The starting design is a 92-residue helical minibinder set against a bacterial Zn-ribbon domain-containing OB-fold protein. Every structure and outcome here comes from prediction, and nothing has been measured.

Target: MPDWTQEVEVLIDEGRISVPYSWTVGTTLSRFYCELRDNGKIWANRCPECGTVFVPPKIKCINCYQDLHDWVELPGTGTVETFTVVRYEEPAIHPRKAPFVYGIIKMDGADTGMLHFIDEIEPEKVKAGMRVEAVLEDERDGNILDIKHFRPLKPGSGG

Starting design: GDDFFDELFGDEDVQERIKGSFKRLRRDFNIKVLRSALEQILKFMRDPELRELLQKILRRADRASEEDVKDLIFTLYFIFQMHGLDDFFDFH

Modelled complex:
Amino acid sequence: MPDWTQEVEVLIDEGRISVPYSWTVGTTLSRFYCELRDNGKIWANRCPECGTVFVPPKIKCINCYQDLHDWVELPGTGTVETFTVVRYEEPAIHPRKAPFVYGIIKMDGADTGMLHFIDEIEPEKVKAGMRVEAVLEDERDGNILDIKHFRPLKPGSGG
Amino acid sequence: GDDFFDELFGDEDVQERIKGSFKRLRRDFNIKVLRSALEQILKFMRDPELRELLQKILRRADRASEEDVKDLIFTLYFIFQMHGLDDFFDFH
């Protein structure tokens, strides 16, 4: 029974899959999502002035205000910088049924992090410094949920 | 590329004020700062569906304990990242 999933995904499913809500994300983020959907690749982009590599990719460098045209493919691995375990149910705003883990993942090859789910580990065992890898959905729709979650990178590396 | 901040909020001074609020929020996971940041965003957010979602977060913040604050900030960040709005969350 998908009631919790439907309420949690109301924004996402209603915005992308089965409902009228949609948001135009511009060409930069669209390219990111299309590459994720079509090729299972995670891309960042790099500022030509300061060299900062952003994931998700940005239209402009926040530091230099330069347009970003230099794309960098990331390996999909990273390190947990911080996290929270969400333990209360709030289907109107939560993308997953509680408990679930949000993590900020400093992505290898980038200077920024992505916020996403951490799974395939008990929430109580998640910790900062933990090495993780992206797990992609087999069937992808062209949005951030094409990354299913991040999981511990190697057996015994924190899980 | 479009200047997303100008298009969404319409004023460079407003954008800088909102960025300042998020810098405080990132440093200080505080429910009052979260509420203030959300109220600032809602003054200028024009998209009706994103407004409604942000209002749901604000209502949850009204009854949140301090232990829930980080969860709500991360929920807001997830939503903004999804929509290409995460420049406000300078976490690098």

The binder's fifth helix lies across the target's strands, with binder Phe74 and Phe78 in a largely hydrophobic patch around target Tyr102 and Leu115. Its fourth helix meets the target loop spanning Tyr88 to Ile93, and its tail reaches target Lys58 and Ile62. Each step makes substitutions in the working design, the best binder so far.

## Step 1: Position 63

Problem: Does p.Arg63Leu make this a weaker binder?

Solution: No, predicted binding is about the same. Arg63, in helix 4, forms a salt bridge with target Glu90, while leucine finds no lasting partner. That bridge seems dispensable, perhaps because binder Arg60 also pairs with Glu90. The starting design stays.

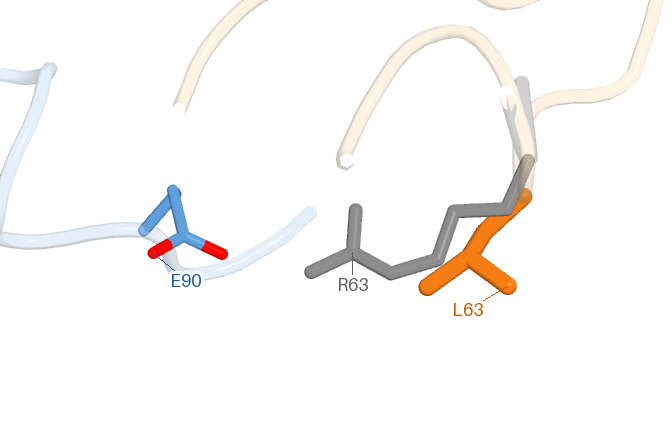
Binder p.Arg63Leu beside target Glu90, with the old side chain gray, the new one orange and target residues blue. Only one of the repeated predictions is pictured each time, with dashes for its possible hydrogen bonds; the description keeps to bonds found in a majority of the models.

## Step 2: Positions 49 and 85

Problem: Could you say whether p.Glu49Gln with p.Leu85Pro is a favourable change?

Solution: The prediction is neutral, so neither is kept. Position 49, in helix 4, grazes target Tyr21 either way, and glutamine also brushes Pro20. Loop position 85 has no stable contact before or after. The binder settles differently, trading some hydrophobic contacts for others.

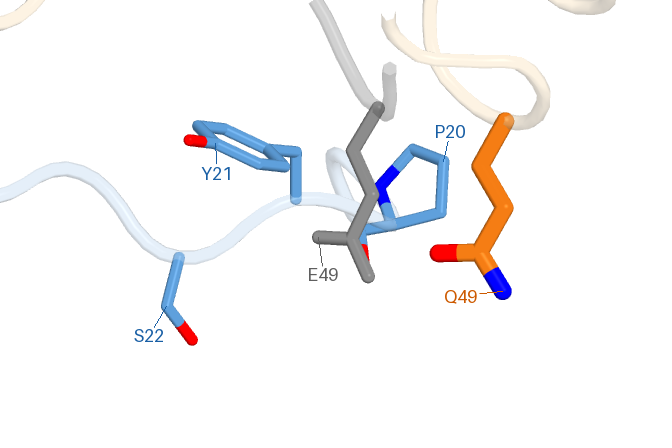
Binder p.Glu49Gln near target Pro20, Tyr21 and Ser22.

## Step 3: Position 2

Problem: Is p.Asp2Phe something we would regret ordering?

Solution: Not really; expected binding hardly moves. Asp2, in the opening loop, only skims target Ile59, and phenylalanine finds no firm resting place. We keep aspartate.

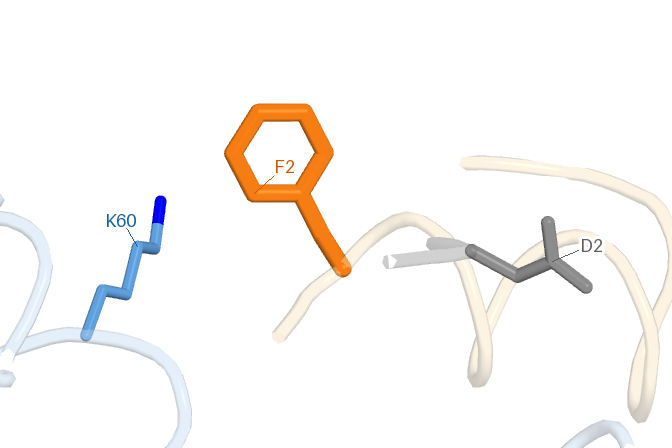
Binder p.Asp2Phe near target Lys60, with the old binder laid onto the new pose.

## Step 4: Positions 49 and 75

Problem: Do p.Glu49Phe and p.Thr75Met together weaken binding?

Solution: Yes, in the model, and both are dropped. Phe49 gains contact with target Val19 and Tyr21. In helix 5, Met75 retains threonine's contacts with target Ile93 and Tyr102 and adds His94, but loses the hydrogen bond to Tyr102. The missing hydroxyl is a plausible cause, though neither substitution is tested alone.

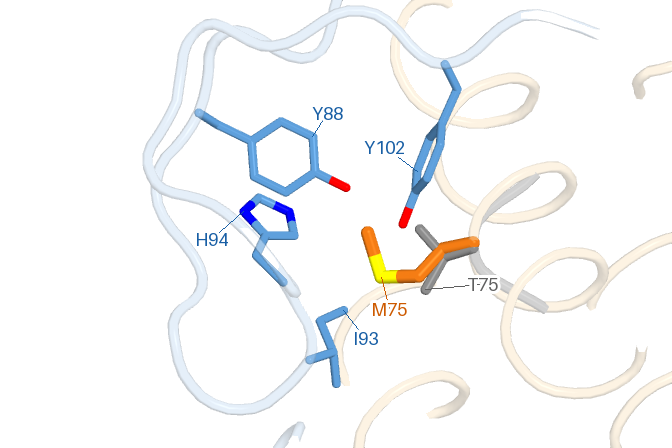
Binder p.Thr75Met among target Tyr88, Ile93, His94 and Tyr102.

## Step 5: Positions 49 and 57

Problem: Would you call p.Glu49Pro with p.Ile57Met favourable?

Solution: It is predicted neither to help nor to harm. Proline rests more fully against target Tyr21 than glutamate does, and Met57, also in helix 4, takes over isoleucine's hydrophobic contact with target Ile93. Neither is carried forward.

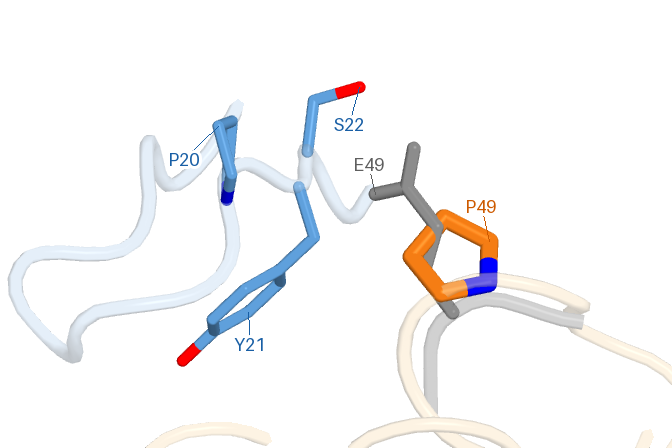
Binder p.Glu49Pro near target Pro20, Tyr21 and Ser22.

## Step 6: Position 70

Problem: Would we regret ordering p.Lys70Arg?

Solution: Not really; computed binding is similar. Both long, basic side chains reach from helix 5 to lie against target Thr84 and hydrogen-bond to Thr82 and the Phe83 backbone. Either donor apparently serves, and lysine stays.

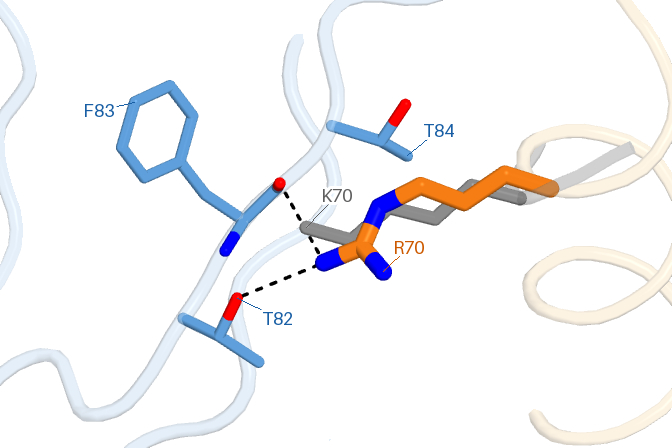
Binder p.Lys70Arg beside target Thr82, Phe83 and Thr84.

## Step 7: Positions 57 and 72

Problem: Does p.Ile57Met with p.Leu72Val make a weaker binder?

Solution: Yes, it is predicted weaker, and we discard the pair. Met57 still meets target Ile93. In helix 5, Leu72 brushes target Tyr88 and Ile93, but the shorter valine reaches only Tyr88. Binder Arg60 also loses its Glu90 salt bridge and Ile93 contact. Since Met57 is tolerated in step 5, suspicion falls on valine, without proof.

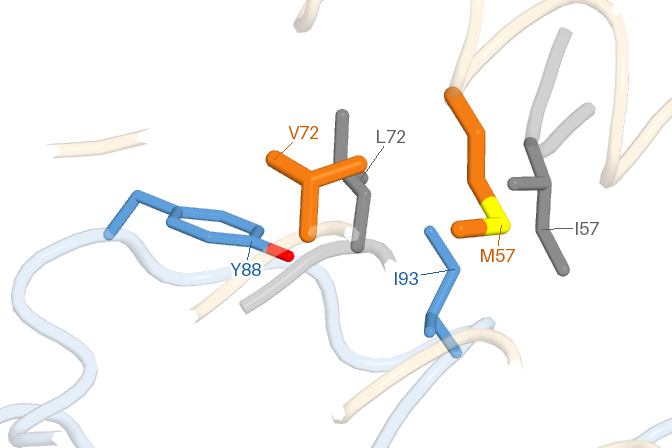
Binder p.Ile57Met and p.Leu72Val near target Tyr88 and Ile93.

## Step 8: Position 49

Problem: Can you tell whether p.Glu49Gln alone is favourable?

Solution: It is neutral in the model and is not kept. Acid and amide both merely graze target Tyr21, suggesting that charge matters little here.

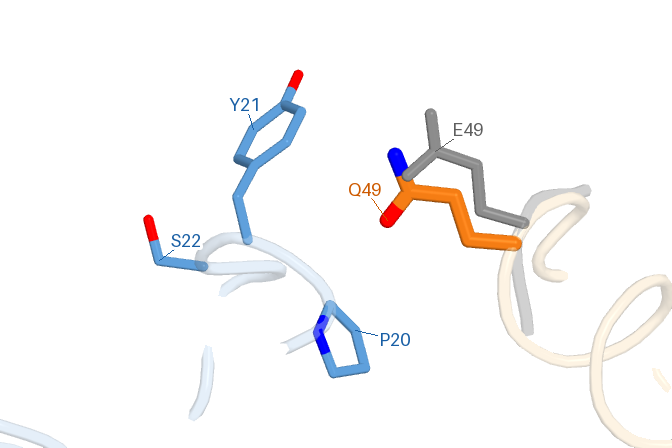
Binder p.Glu49Gln near target Pro20, Tyr21 and Ser22.

## Step 9: Positions 68 and 79

Problem: Is p.Asp68Asn with p.Ile79Val an order we would regret?

Solution: Not really; predicted binding holds level. Both sit in helix 5. Asparagine, shaped much like aspartate, preserves the contact with target Tyr88, and neither residue at 79 engages the target consistently. The working design stands.

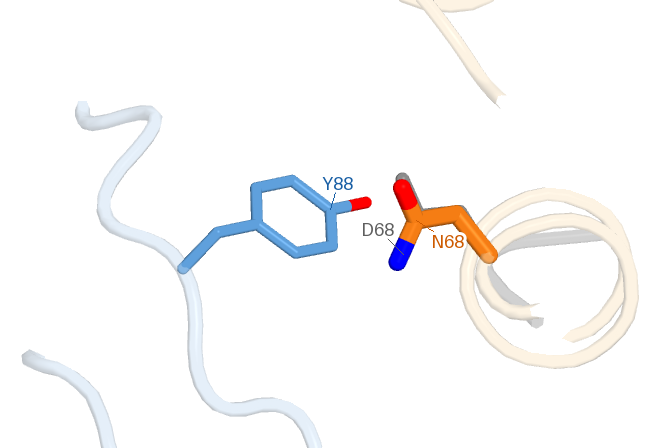
Binder p.Asp68Asn beside target Tyr88.

## Step 10: Position 49

Problem: Does p.Glu49Leu weaken binding?

Solution: No, it is expected to be about unchanged. Leucine turns a glancing touch on target Tyr21 into proper contact, yet covering this ring seems to earn little. Glutamate remains.

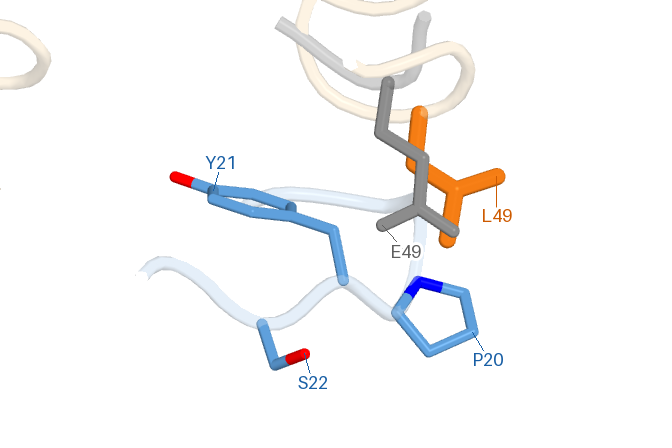
Binder p.Glu49Leu near target Pro20, Tyr21 and Ser22.

## Step 11: Positions 71 and 82

Problem: Could you say whether p.Asp71Ser with p.Met82Leu is favourable?

Solution: Yes, the predicted gain is large, and both helix 5 substitutions enter the working design. Asp71 hydrogen-bonds to target Thr84 and lies against Val86 and Tyr88; serine hydrogen-bonds to Tyr88 instead. Met82 touches target Ile144 and makes a backbone hydrogen bond to Tyr33; leucine instead meets Leu145.

The binder repositions, and its tail gains backbone hydrogen bonds to target Lys58. Removing a charge beside Val86 may help, as may leucine's fit among hydrophobic neighbours, but we cannot divide the credit.

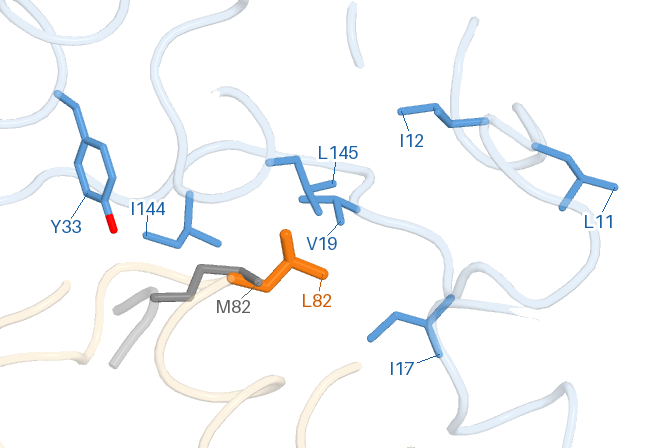
Binder p.Met82Leu with target Leu11, Ile12, Ile17, Val19, Tyr33, Ile144 and Leu145.

## Step 12: Position 86

Problem: Would we regret ordering p.Asp86His?

Solution: No, it improves predicted binding and joins the working design. In the tail, Asp86 by now touches target Leu29, hydrogen-bonds to Tyr33 and makes a backbone hydrogen bond to Lys58. Histidine gives up the Tyr33 bond but keeps the rest, adding contact with Pro56 and a hydrogen bond to the Pro57 backbone. A ring that can donate a hydrogen bond probably suits this proline-lined spot better than a carboxylate.

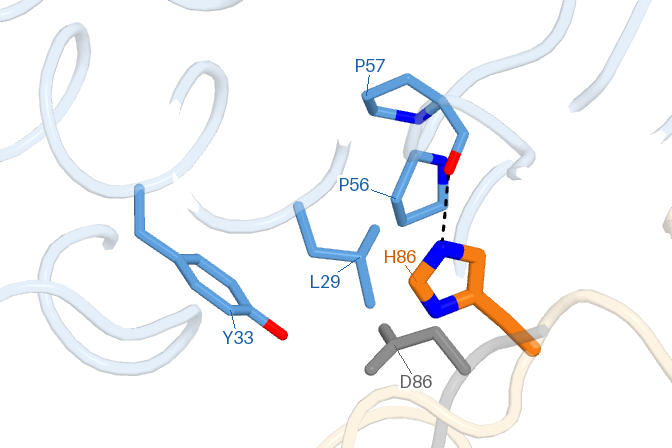
Binder p.Asp86His among target Leu29, Tyr33, Pro56 and Pro57.

## Step 13: Positions 86 and 90

Problem: Do p.His86Asp and p.Asp90Phe together make a weaker binder?

Solution: Yes, far weaker by prediction, so both are rejected. Asp86 forms a salt bridge with target Lys58 but forfeits histidine's contacts. Further along the tail, position 90 moves from target Phe54 to Ile62, and binder Phe4 loses several hydrophobic partners. Undoing step 12 likely explains part of the drop, and Phe90 may add to it.

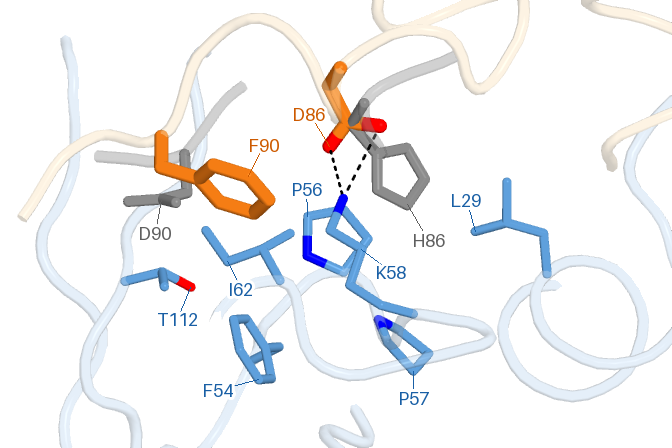
Binder p.His86Asp and p.Asp90Phe with target Leu29, Phe54, Pro56, Pro57, Lys58, Ile62 and Thr112.

## Step 14: Positions 68 and 74

Problem: Would you judge p.Asp68Leu with p.Phe74Met favourable?

Solution: No, the model finds it unfavourable, and neither is kept. Leu68 still lies against target Tyr88. Met74 retains contact with target Thr84, Tyr102, Ile104 and Leu115 but loses Thr82 and Phe83. A broad ring may cover these strands better than a flexible chain, though Leu68 could share the blame.

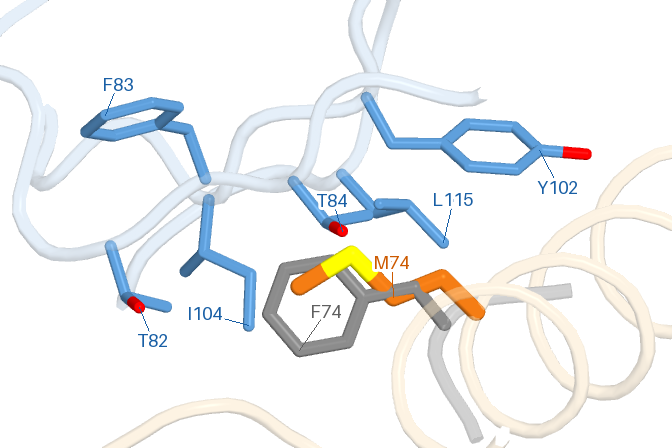
Binder p.Phe74Met against target Thr82, Phe83, Thr84, Tyr102, Ile104 and Leu115.

## Step 15: Position 82

Problem: Is p.Leu82Asn something we would regret ordering?

Solution: Probably; predicted binding gets worse, so leucine stays. In the working design, Leu82 nestles against target Val19 and Leu145. Asparagine leaves them for Ile144 and a backbone hydrogen bond to Tyr33, much as methionine sits at the start. This lone substitution suggests that leucine's hydrophobic fit is worth more than that bond.

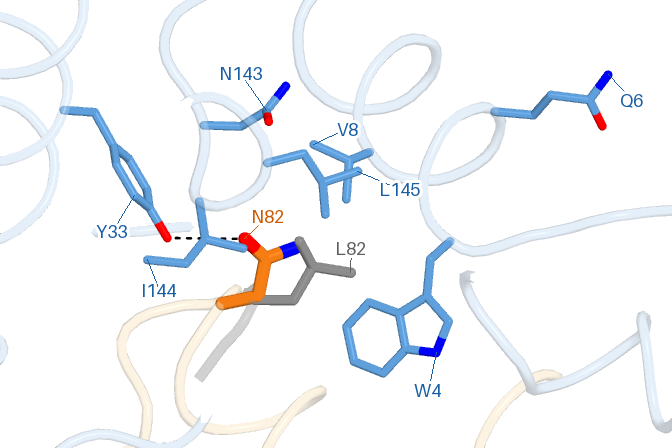
Binder p.Leu82Asn with target Trp4, Gln6, Val8, Tyr33, Asn143, Ile144 and Leu145.

## Step 16: Position 1

Problem: Does p.Gly1Ser weaken binding?

Solution: No, computed binding is much the same. The terminal glycine has no settled contact, and serine only skims target Ile59. We keep glycine.

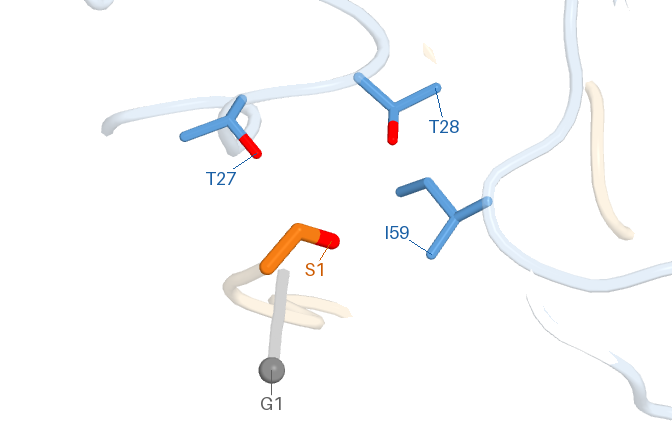
Binder p.Gly1Ser near target Thr27, Thr28 and Ile59.

## What the target wants

The best design overall comes from step 12 and carries p.Asp71Ser, p.Met82Leu and p.Asp86His. It is predicted to bind far better than the start, with a confidently modelled interface.

Final design: GDDFFDELFGDEDVQERIKGSFKRLRRDFNIKVLRSALEQILKFMRDPELRELLQKILRRADRASEEDVKSLIFTLYFIFQLHGLHDFFDFH

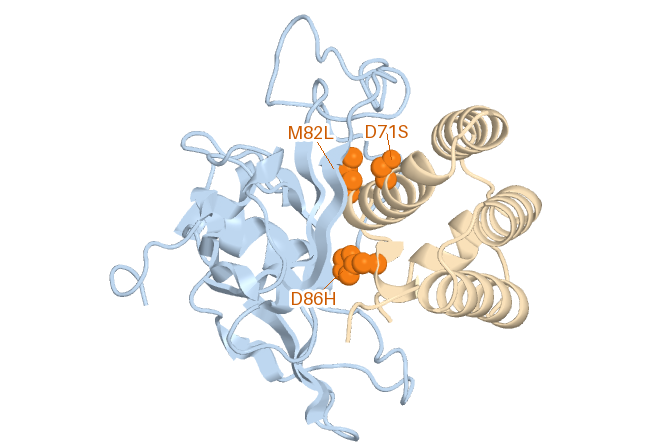
The final complex, with the target pale blue, the binder pale orange and side chains that differ from the start as orange spheres.

The predictions favour a hydrophobic face on binder helix 5: Phe74 across the target's strands, Phe78 against target Pro95, Tyr102 and Phe117, and Leu82 against target Val19 and Leu145. Phe78 is never varied, so its role rests on contacts alone.

Around that face they favour well-placed hydrogen bonds: lysine or arginine at binder 70 for target Thr82 and Phe83, Ser71 for target Tyr88 (tested only with Leu82), Thr75 for target Tyr102, and His86 for the target's Pro57 backbone. Binder Arg60 holds a salt bridge to target Glu90, while binder positions 1, 2, 49 and 63 offer little to gain among the residues tried.

The predictions argue against asparagine at binder 82 and a return to aspartate at 86. On the less certain evidence of paired substitutions, they also discourage methionine at 74 or 75, valine at 72 and phenylalanine at 90.